The target was dynein axonemal heavy chain 6-like.

Target sequence: MDINAERPKVRLLLDEVQVSIDELQNQAFQYKSFQKNFKVEVTKYEALEELSAEVKLKQLLWDSLEEWDALQAGWMECKFEELDPETLSAQVNKYAKCVNQLEKGLPPNSVVPRLKEHVEGMREKV

Starting minibinder sequence: PPSNTDFEKLFELLNSTDDIDSEEKDEIVEIASEFLEIPDRSNSKSIKRIRAKFRSFNSSFSNS

Structure prediction before any mutation:
Amino acid sequence: MDINAERPKVRLLLDEVQVSIDELQNQAFQYKSFQKNFKVEVTKYEALEELSAEVKLKQLLWDSLEEWDALQAGWMECKFEELDPETLSAQVNKYAKCVNQLEKGLPPNSVVPRLKEHVEGMREKV
Amino acid sequence: PPSNTDFEKLFELLNSTDDIDSEEKDEIVEIASEFLEIPDRSNSKSIKRIRAKFRSFNSSFSNS
């Protein structure tokens, strides 16, 4: 799979889906408001909330891929003595935590393991 | 399914003292409650469509 070739398609899909989720959440919010006003049982919309959480994780994944690629490119252009070890370690740890969150929250895929490999590889060099 | 405007009108009708007695108010609340559950079913269909789009796309990633 070519991540760079797929990135525009993924962004378009996620943007389209987010618009649809926003519309559904707004509708759910309005109906919950009416249910409260009529003093009847309020619908939970659990499936919608689960979908929203999954989409947020997918957005985080593709944002993290872009941000990591930019950070790594910046590090490769710097001389060794210009790198700040504490800043570099903090950045790497941020994305290591992000990878853990994505692994726990997303179904099996080929993208998270690739990001994990890159982050863990840099972590060992820091 | 009733729109948000329809529910606003029903709520305004409930607050009218000139046109509705207590039994009619209870009936309106019961009817509104039944219709307010319908969007959950409609949301389920929309959620299934969204998940199908992701399933097709995720399958492409998993097979690469």
């Amino acid at each position: 799979m070519d991540i760079n070739a797929e990135r525009p398609k993924v962004r378009l899909l996620l943007d389209e889906v987010q618009v649809s989720i926003d519309e559904l959440q707004n509708q759910a919010f309005q109906y919950k408001s009416f249910q409260k006003n009529f003093k009847v049982e309020v619908t939970k919309y659990e499936a919608l909330e689960e979908l929203s959480a999954e989409v947020k994780l997918k957005q985080l994944l593709w944002d993290s891929l872009e941000e990591w690629d930019a950070l790594q490119a910046g590090w490769m252009e710097c001389k060794f003595e210009e790198l700040d070890p504490e800043t570099l370690s903090a950045q790497v740890n941020k994305y290591a935590k992000c990878v853990n969150q994505l692994e726990k929250g997303l179904p099996p895929n080929s993208v998270v393991p690739r990001l994990k490999e890159h982050v863990e590889g840099m972590r060992e060099k820091v | 399914p009733p729109s948000n405007t329809d529910f606003e009108k029903l709520f305004e009708l409930l607050n009218s003292t000139d046109d509705i007695d207590s039994e009619e108010k209870d009936e309106i609340v019961e009817i509104a409650s039944e219709f307010l559950e319908i969007p959950d079913r409609s949301n389920s269909k929309s959620i299934k469509r969204i998940r199908a789009k992701f399933r097709s796309f995720n399958s492409s990633f998993s097979n690469s």

All structures and binding outcomes described here were computed rather than measured.

## Variant 1: N58Q

In this binder, N58Q reduced predicted binding. N58, on helix 2, had formed a hydrogen bond with target K58. The longer glutamine may have suited that geometry less well, but the variant could not be placed reliably on the target. The starting design remained the parent sequence.

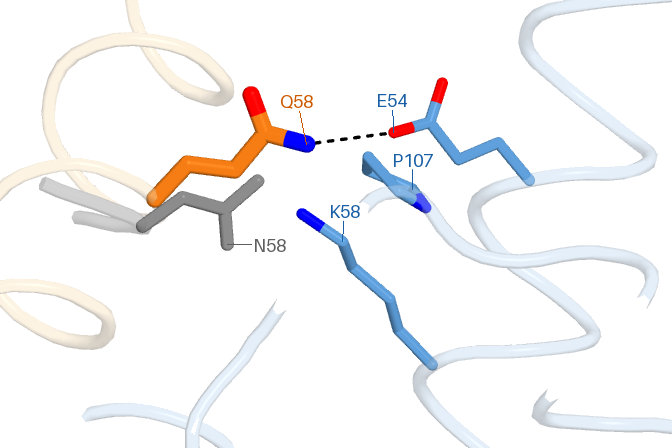
Binder mutation N58Q, with the old side chain in gray, the new one in orange and target E54, K58 and P107 in blue. Each close-up shows one of several predicted models, with close polar atoms joined by dashes; a bond that most other predictions lack is treated as absent in the text.

## Variant 2: I50L

Variant I50L was predicted to be affinity-lowering and was discarded. I50, on helix 2, had rested against target V17 and L51, whereas the leucine variant had no dependable pose. Both side chains are hydrophobic and of equal size, suggesting that shape mattered here.

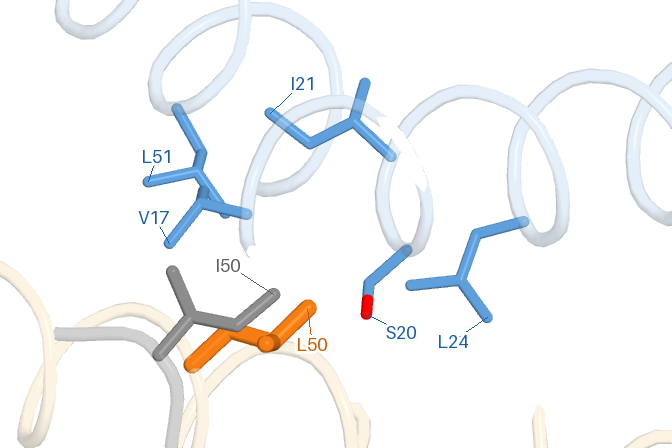
Binder mutation I50L with target V17, S20, I21, L24 and L51.

## Variant 3: L36A

L36A rendered the modelled binder less sticky toward the target and was not retained. L36, on helix 2, had contacted target Y31, F34, Q35 and F38. Alanine was probably too short to cover this largely aromatic patch, although the variant's placement was uncertain.

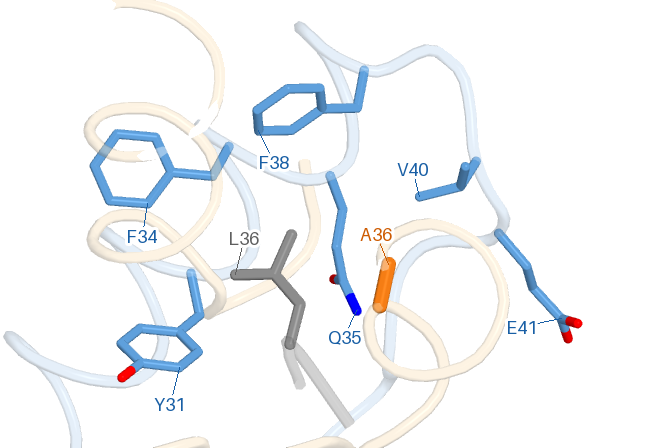
Binder variant L36A laid onto the earlier design's pose, with target Y31, F34, Q35 and F38.

## Variant 4: F61G

Relative to the parent sequence, F61G was predicted to be detrimental to binding. F61, near the end of helix 2, had touched target M1, E6, V10, W62 and V111. Glycine lacks a side chain and tends to destabilize helices, either of which could explain why no reliable complex emerged. The mutation was dropped.

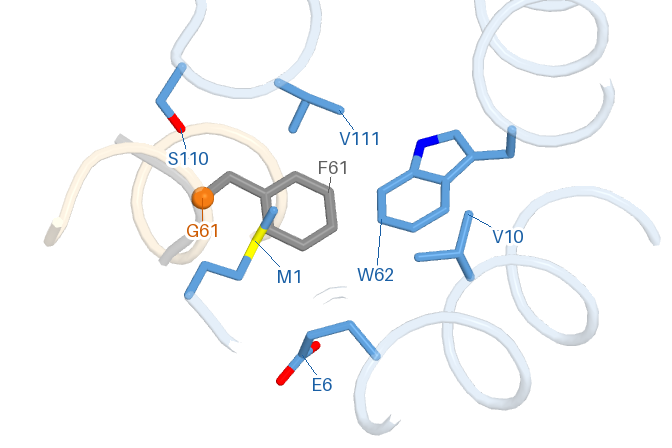
Binder mutation F61G with target M1, E6, V10, W62 and V111.

## Variant 5: F61I

F61I boosted predicted binding and entered the parent sequence. Of the phenylalanine's partners, isoleucine kept only target M1. Binder F57 gained contact with target K9, while binder N58 lost its hydrogen bond to target K58. These contacts did not readily explain the gain, but alongside F61G the result suggested that position 61 benefited from a hydrophobic side chain without needing a ring.

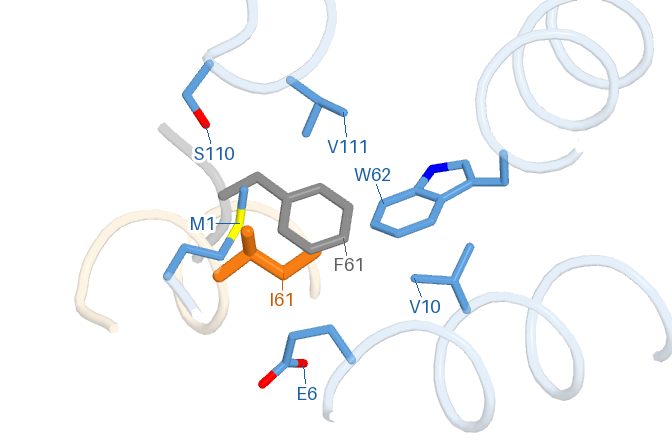
Binder mutation F61I with target M1, E6, V10, W62 and V111.

## Variant 6: F11L

Variant F11L was computed to be strongly affinity-lowering, so the parent sequence was unchanged. F11, on helix 1, had lain against target N37 and F38. In this background, its ring may have helped anchor the helix against F38, though the variant gave no trustworthy pose for comparison.

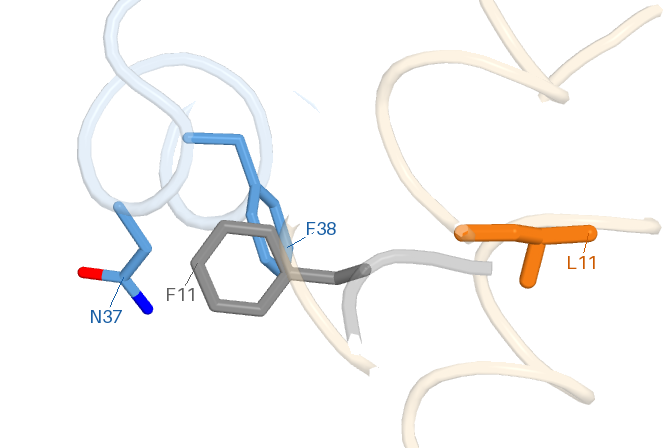
Binder mutation F11L with target N37 and F38.

## Variant 7: N4M

N4M made the binder far less sticky in the prediction and was rejected. In the parent sequence, N4 on helix 1 hydrogen-bonded to target Q30 and touched F34. Methionine lacks the amide for that bond, a possible cause of the loss, but its own contacts could not be established.

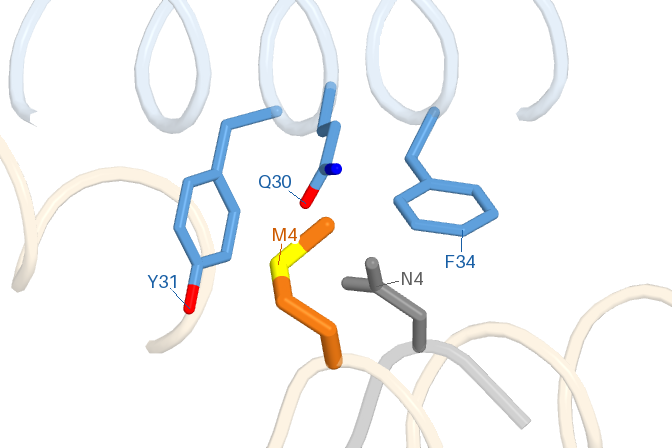
Binder mutation N4M with target Q30, Y31 and F34.

## Variant 8: F11L, N43I and F54L

Together, F11L, N43I and F54L were predicted to be beneficial for binding, and all three were carried forward. Binder L11 kept the contacts with target N37 and F38. On helix 2, N43 had touched target L24, Y45 and L48, whereas I43 met A28, Y31 and Y45, a surface suited to a nonpolar side chain. Binder F54 had sat against target L13, L14, V17, V55 and K58, but L54 only grazed that region. Binder I50 also gained target S20, and binder D40 lost target T43.

No single mutation could be credited. Because F11L alone had been strongly unfavorable, its effect appeared to depend on the accompanying changes.

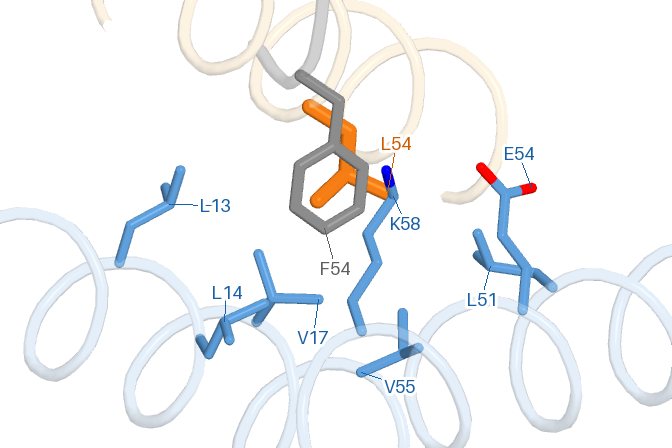
Binder mutation F54L with target L13, L14, V17, L51, V55 and K58.

## Variant 9: I50H

In this binder, I50H sharply reduced predicted binding and was discarded. I50 had contacted target V17, S20 and L51, while the histidine variant had no well-defined placement. A polar ring probably fitted this mostly aliphatic site poorly. As with I50L, the result pointed to a preference for isoleucine's shape.

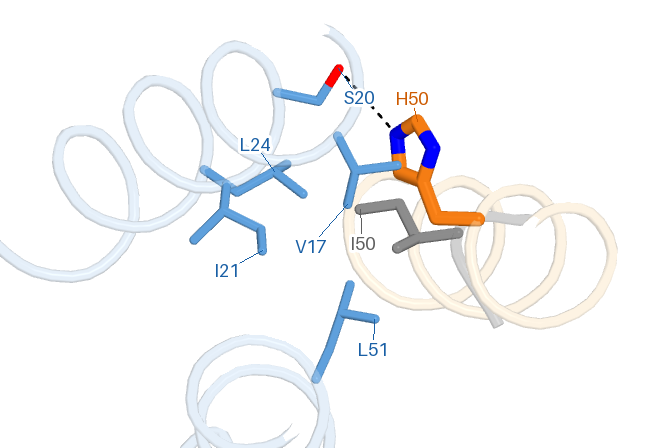
Binder mutation I50H with target V17, S20, I21, L24 and L51.

## Variant 10: N58H

Variant N58H was predicted to be affinity-preserving and was not adopted. The hydrogen bond from N58 to target K58, present again in the parent sequence, gave way to a contact between histidine and target N109. Binder L54 also settled against target L13 and V17. These gains may have offset the lost bond, a compensation that glutamine had apparently not provided earlier.

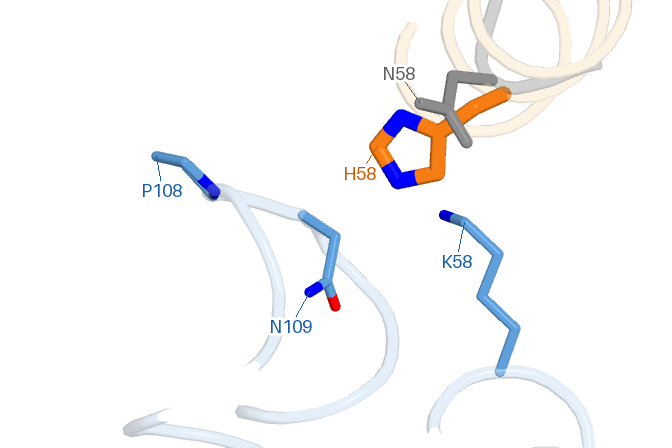
Binder mutation N58H with target K58, P108 and N109.

## Variant 11: D40R

D40R rendered the modelled binder stickier toward the target and joined the parent sequence. D40, on helix 2, had touched target Y45, whereas arginine lay against T43 in the same target loop. Binder S64 also gained contact with target M1. Arginine's longer reach or opposite charge may have helped, although no salt bridge appeared for it.

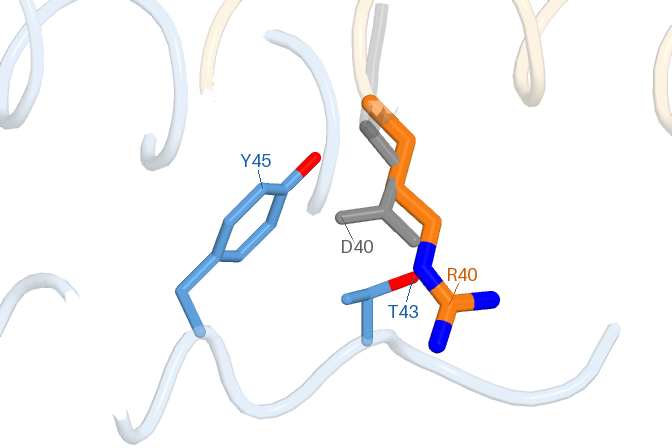
Binder mutation D40R with target T43 and Y45.

## Variant 12: L11R

Relative to the parent sequence, L11R was predicted to be highly detrimental to binding, and leucine was kept. Arginine still reached target N37 and F38, but binder E8 lost target F34 and binder S64 lost target M1. A charged group was probably a poor substitute for a hydrophobic one beside F38, even with the same neighbors.

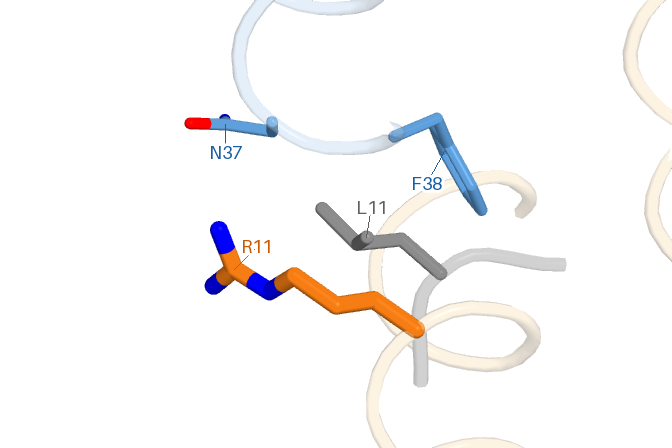
Binder mutation L11R with target N37 and F38.

## Variant 13: L11G

L11G greatly reduced computed binding and was rejected. Leucine had engaged target N37 and F38, but glycine only brushed F38 and may also have loosened helix 1. Taken with L11R, this suggested that position 11 needed nonpolar bulk.

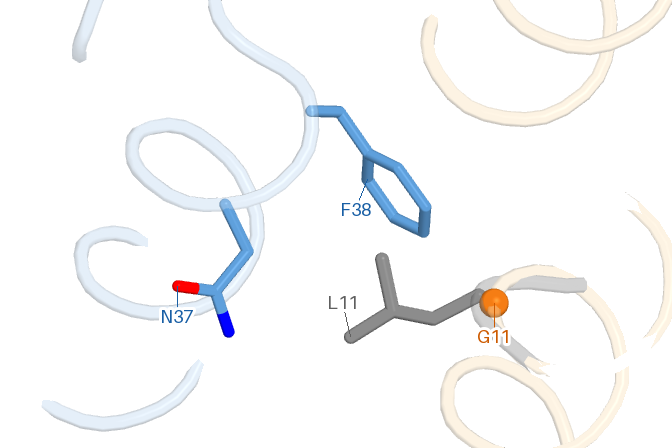
Binder mutation L11G with target N37 and F38.

## Variant 14: F57L

Variant F57L was modelled as affinity-preserving, and the parent sequence stood. Leucine at this helix 2 position kept target V10 and L13 but lost K9. Binder K53 gained target L13, while binder S64 lost target M1. An aliphatic side chain thus seemed sufficient to cover V10 and L13.

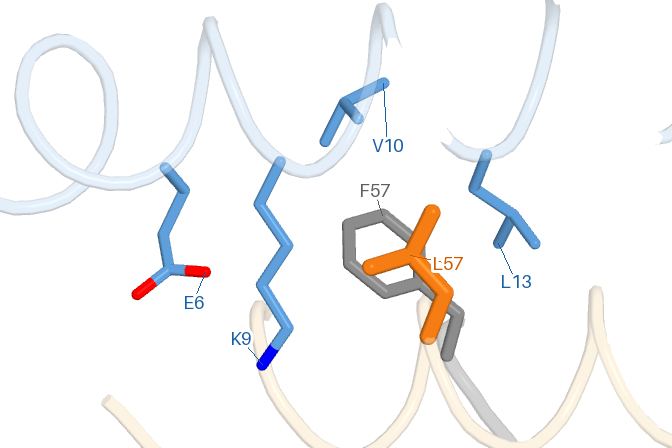
Binder mutation F57L with target E6, K9, V10 and L13.

## Variant 15: R51I

R51I left the binder about as sticky as before in the prediction and was not carried forward. R51, on helix 2, had contacted target L51 and formed a salt bridge with target E54, whereas isoleucine merely skimmed L51. New contacts from binder K53 to target L13, and from binder L54 to target L13 and V17, may have compensated.

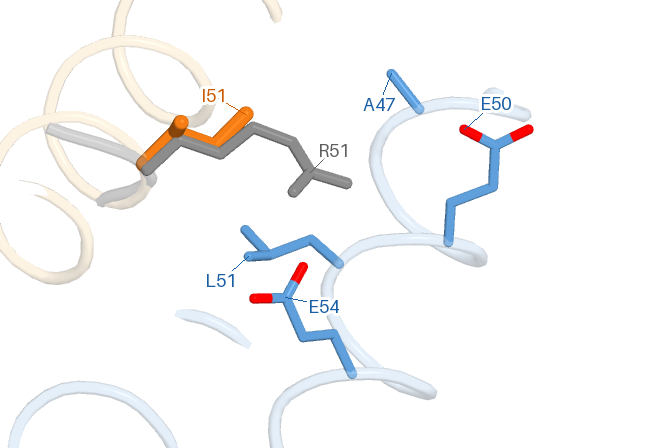
Binder mutation R51I with target A47, E50, L51 and E54.

## Variant 16: L10I, P39F and S64M

In combination, L10I, P39F and S64M were predicted to be detrimental to binding, and none was retained. On helix 1, I10 touched target F38 as leucine had. On helix 2, F39 kept proline's contact with target Y31 and added Q27, A28 and Y45. At the binder's C terminus, M64 kept target M1 and added I3 and E6, while binder I61 lost M1.

The broader contacts did not account for the decline. Methionine may have displaced I61, but no mutation was tested separately.

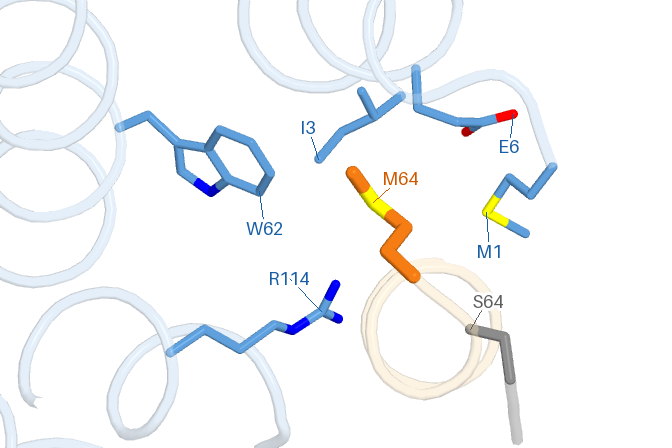
Binder mutation S64M, with the old binder laid onto the new pose, beside target M1, I3, E6, W62 and R114.

## Variant 17: P39G

In this binder, P39G boosted predicted binding and became part of the parent sequence. Proline had rested on target Y31, which glycine scarcely touched, and binder F7 gained contact with that tyrosine. Removing a rigid proline from helix 2 may have let the helices settle differently around Y31.

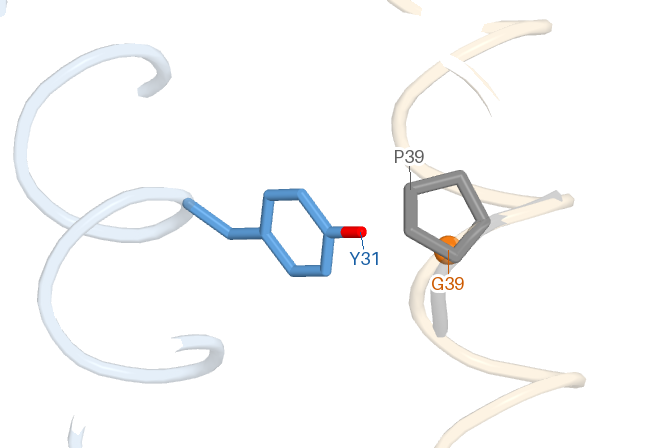
Binder mutation P39G with target Y31.

## Variant 18: P1S

Variant P1S was computed to be affinity-preserving and was not adopted. Neither residue at the binder's N-terminal loop position made a persistent contact with the target, consistent with the neutral result. Elsewhere, binder L54 gained target L13 and binder S64 lost target M1.

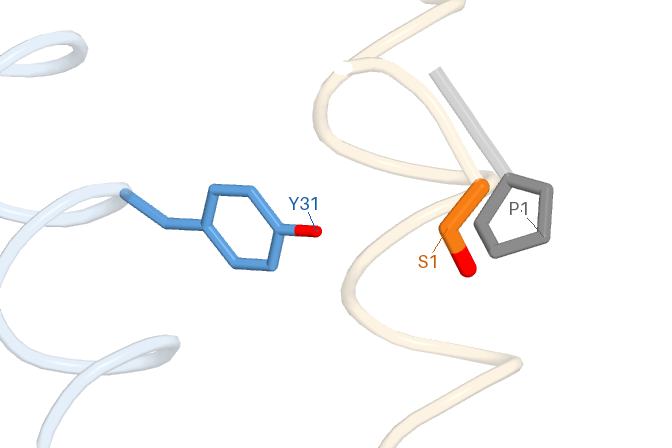
Binder mutation P1S with target Y31.

## Variant 19: F7S

F7S rendered the modelled binder less sticky toward the target and was discarded. F7, on helix 1, had contacted target Y31 and F34, but serine kept only F34. Binder L10 lost target F38 and binder S64 lost target M1, although binder K53 gained target L13. The small polar side chain probably covered the aromatic patch less effectively.

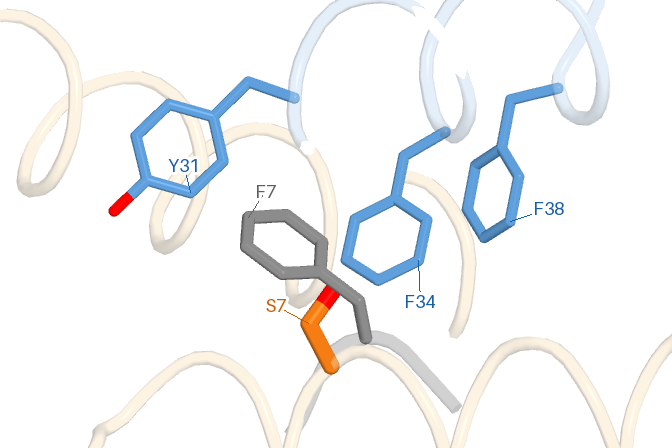
Binder mutation F7S with target Y31, F34 and F38.

## Final design and target preferences

The best design was variant 17, which carried F11L, P39G, D40R, N43I, F54L and F61I. It was predicted to bind far better than the starting design, with a confidently modelled interface.

Final sequence: PPSNTDFEKLLELLNSTDDIDSEEKDEIVEIASEFLEIGRRSISKSIKRIRAKLRSFNSSISNS

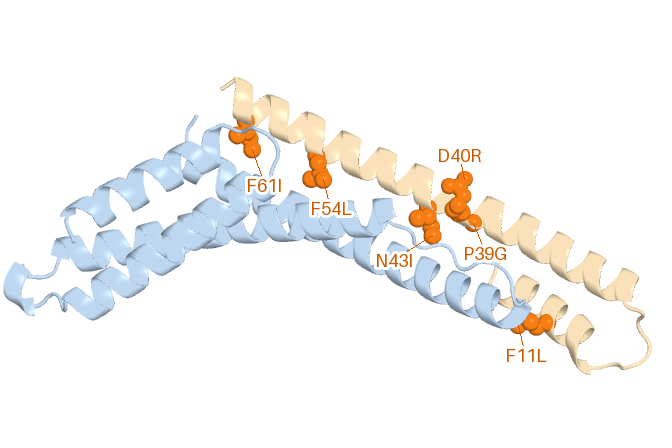
The whole final complex, with the target in pale blue, the binder in pale orange and side chains that differ from the start as orange spheres.

The predictions favored hydrophobic coverage of target Y31, F34 and F38, supplied by binder F7, L11 and L36. Small replacements at these positions were unfavorable, as was arginine at 11, and leucine at 11 was accepted only alongside N43I and F54L. Nearby, the predictions preferred asparagine to methionine at binder position 4, glycine to proline at 39, and arginine to aspartate at 40. Binder I43 covered target Q27, A28, Y31 and Y45, though its contribution was never isolated.

Further along helix 2, the predictions favored isoleucine at position 50, against target V17, S20 and L51, and at position 61, against target M1. Position 57 accepted phenylalanine or leucine against target V10 and L13. The polar contacts at binder positions 51 and 58 appeared replaceable, since R51I and N58H were neutral, although N58Q was unfavorable.

Overall, the predictions favored well-fitted nonpolar side chains over simply larger ones or more contacts. They argued against shrinking binder positions 7, 11, 36 or 61 to very small residues, placing arginine at 11, or exchanging I50 for leucine or histidine.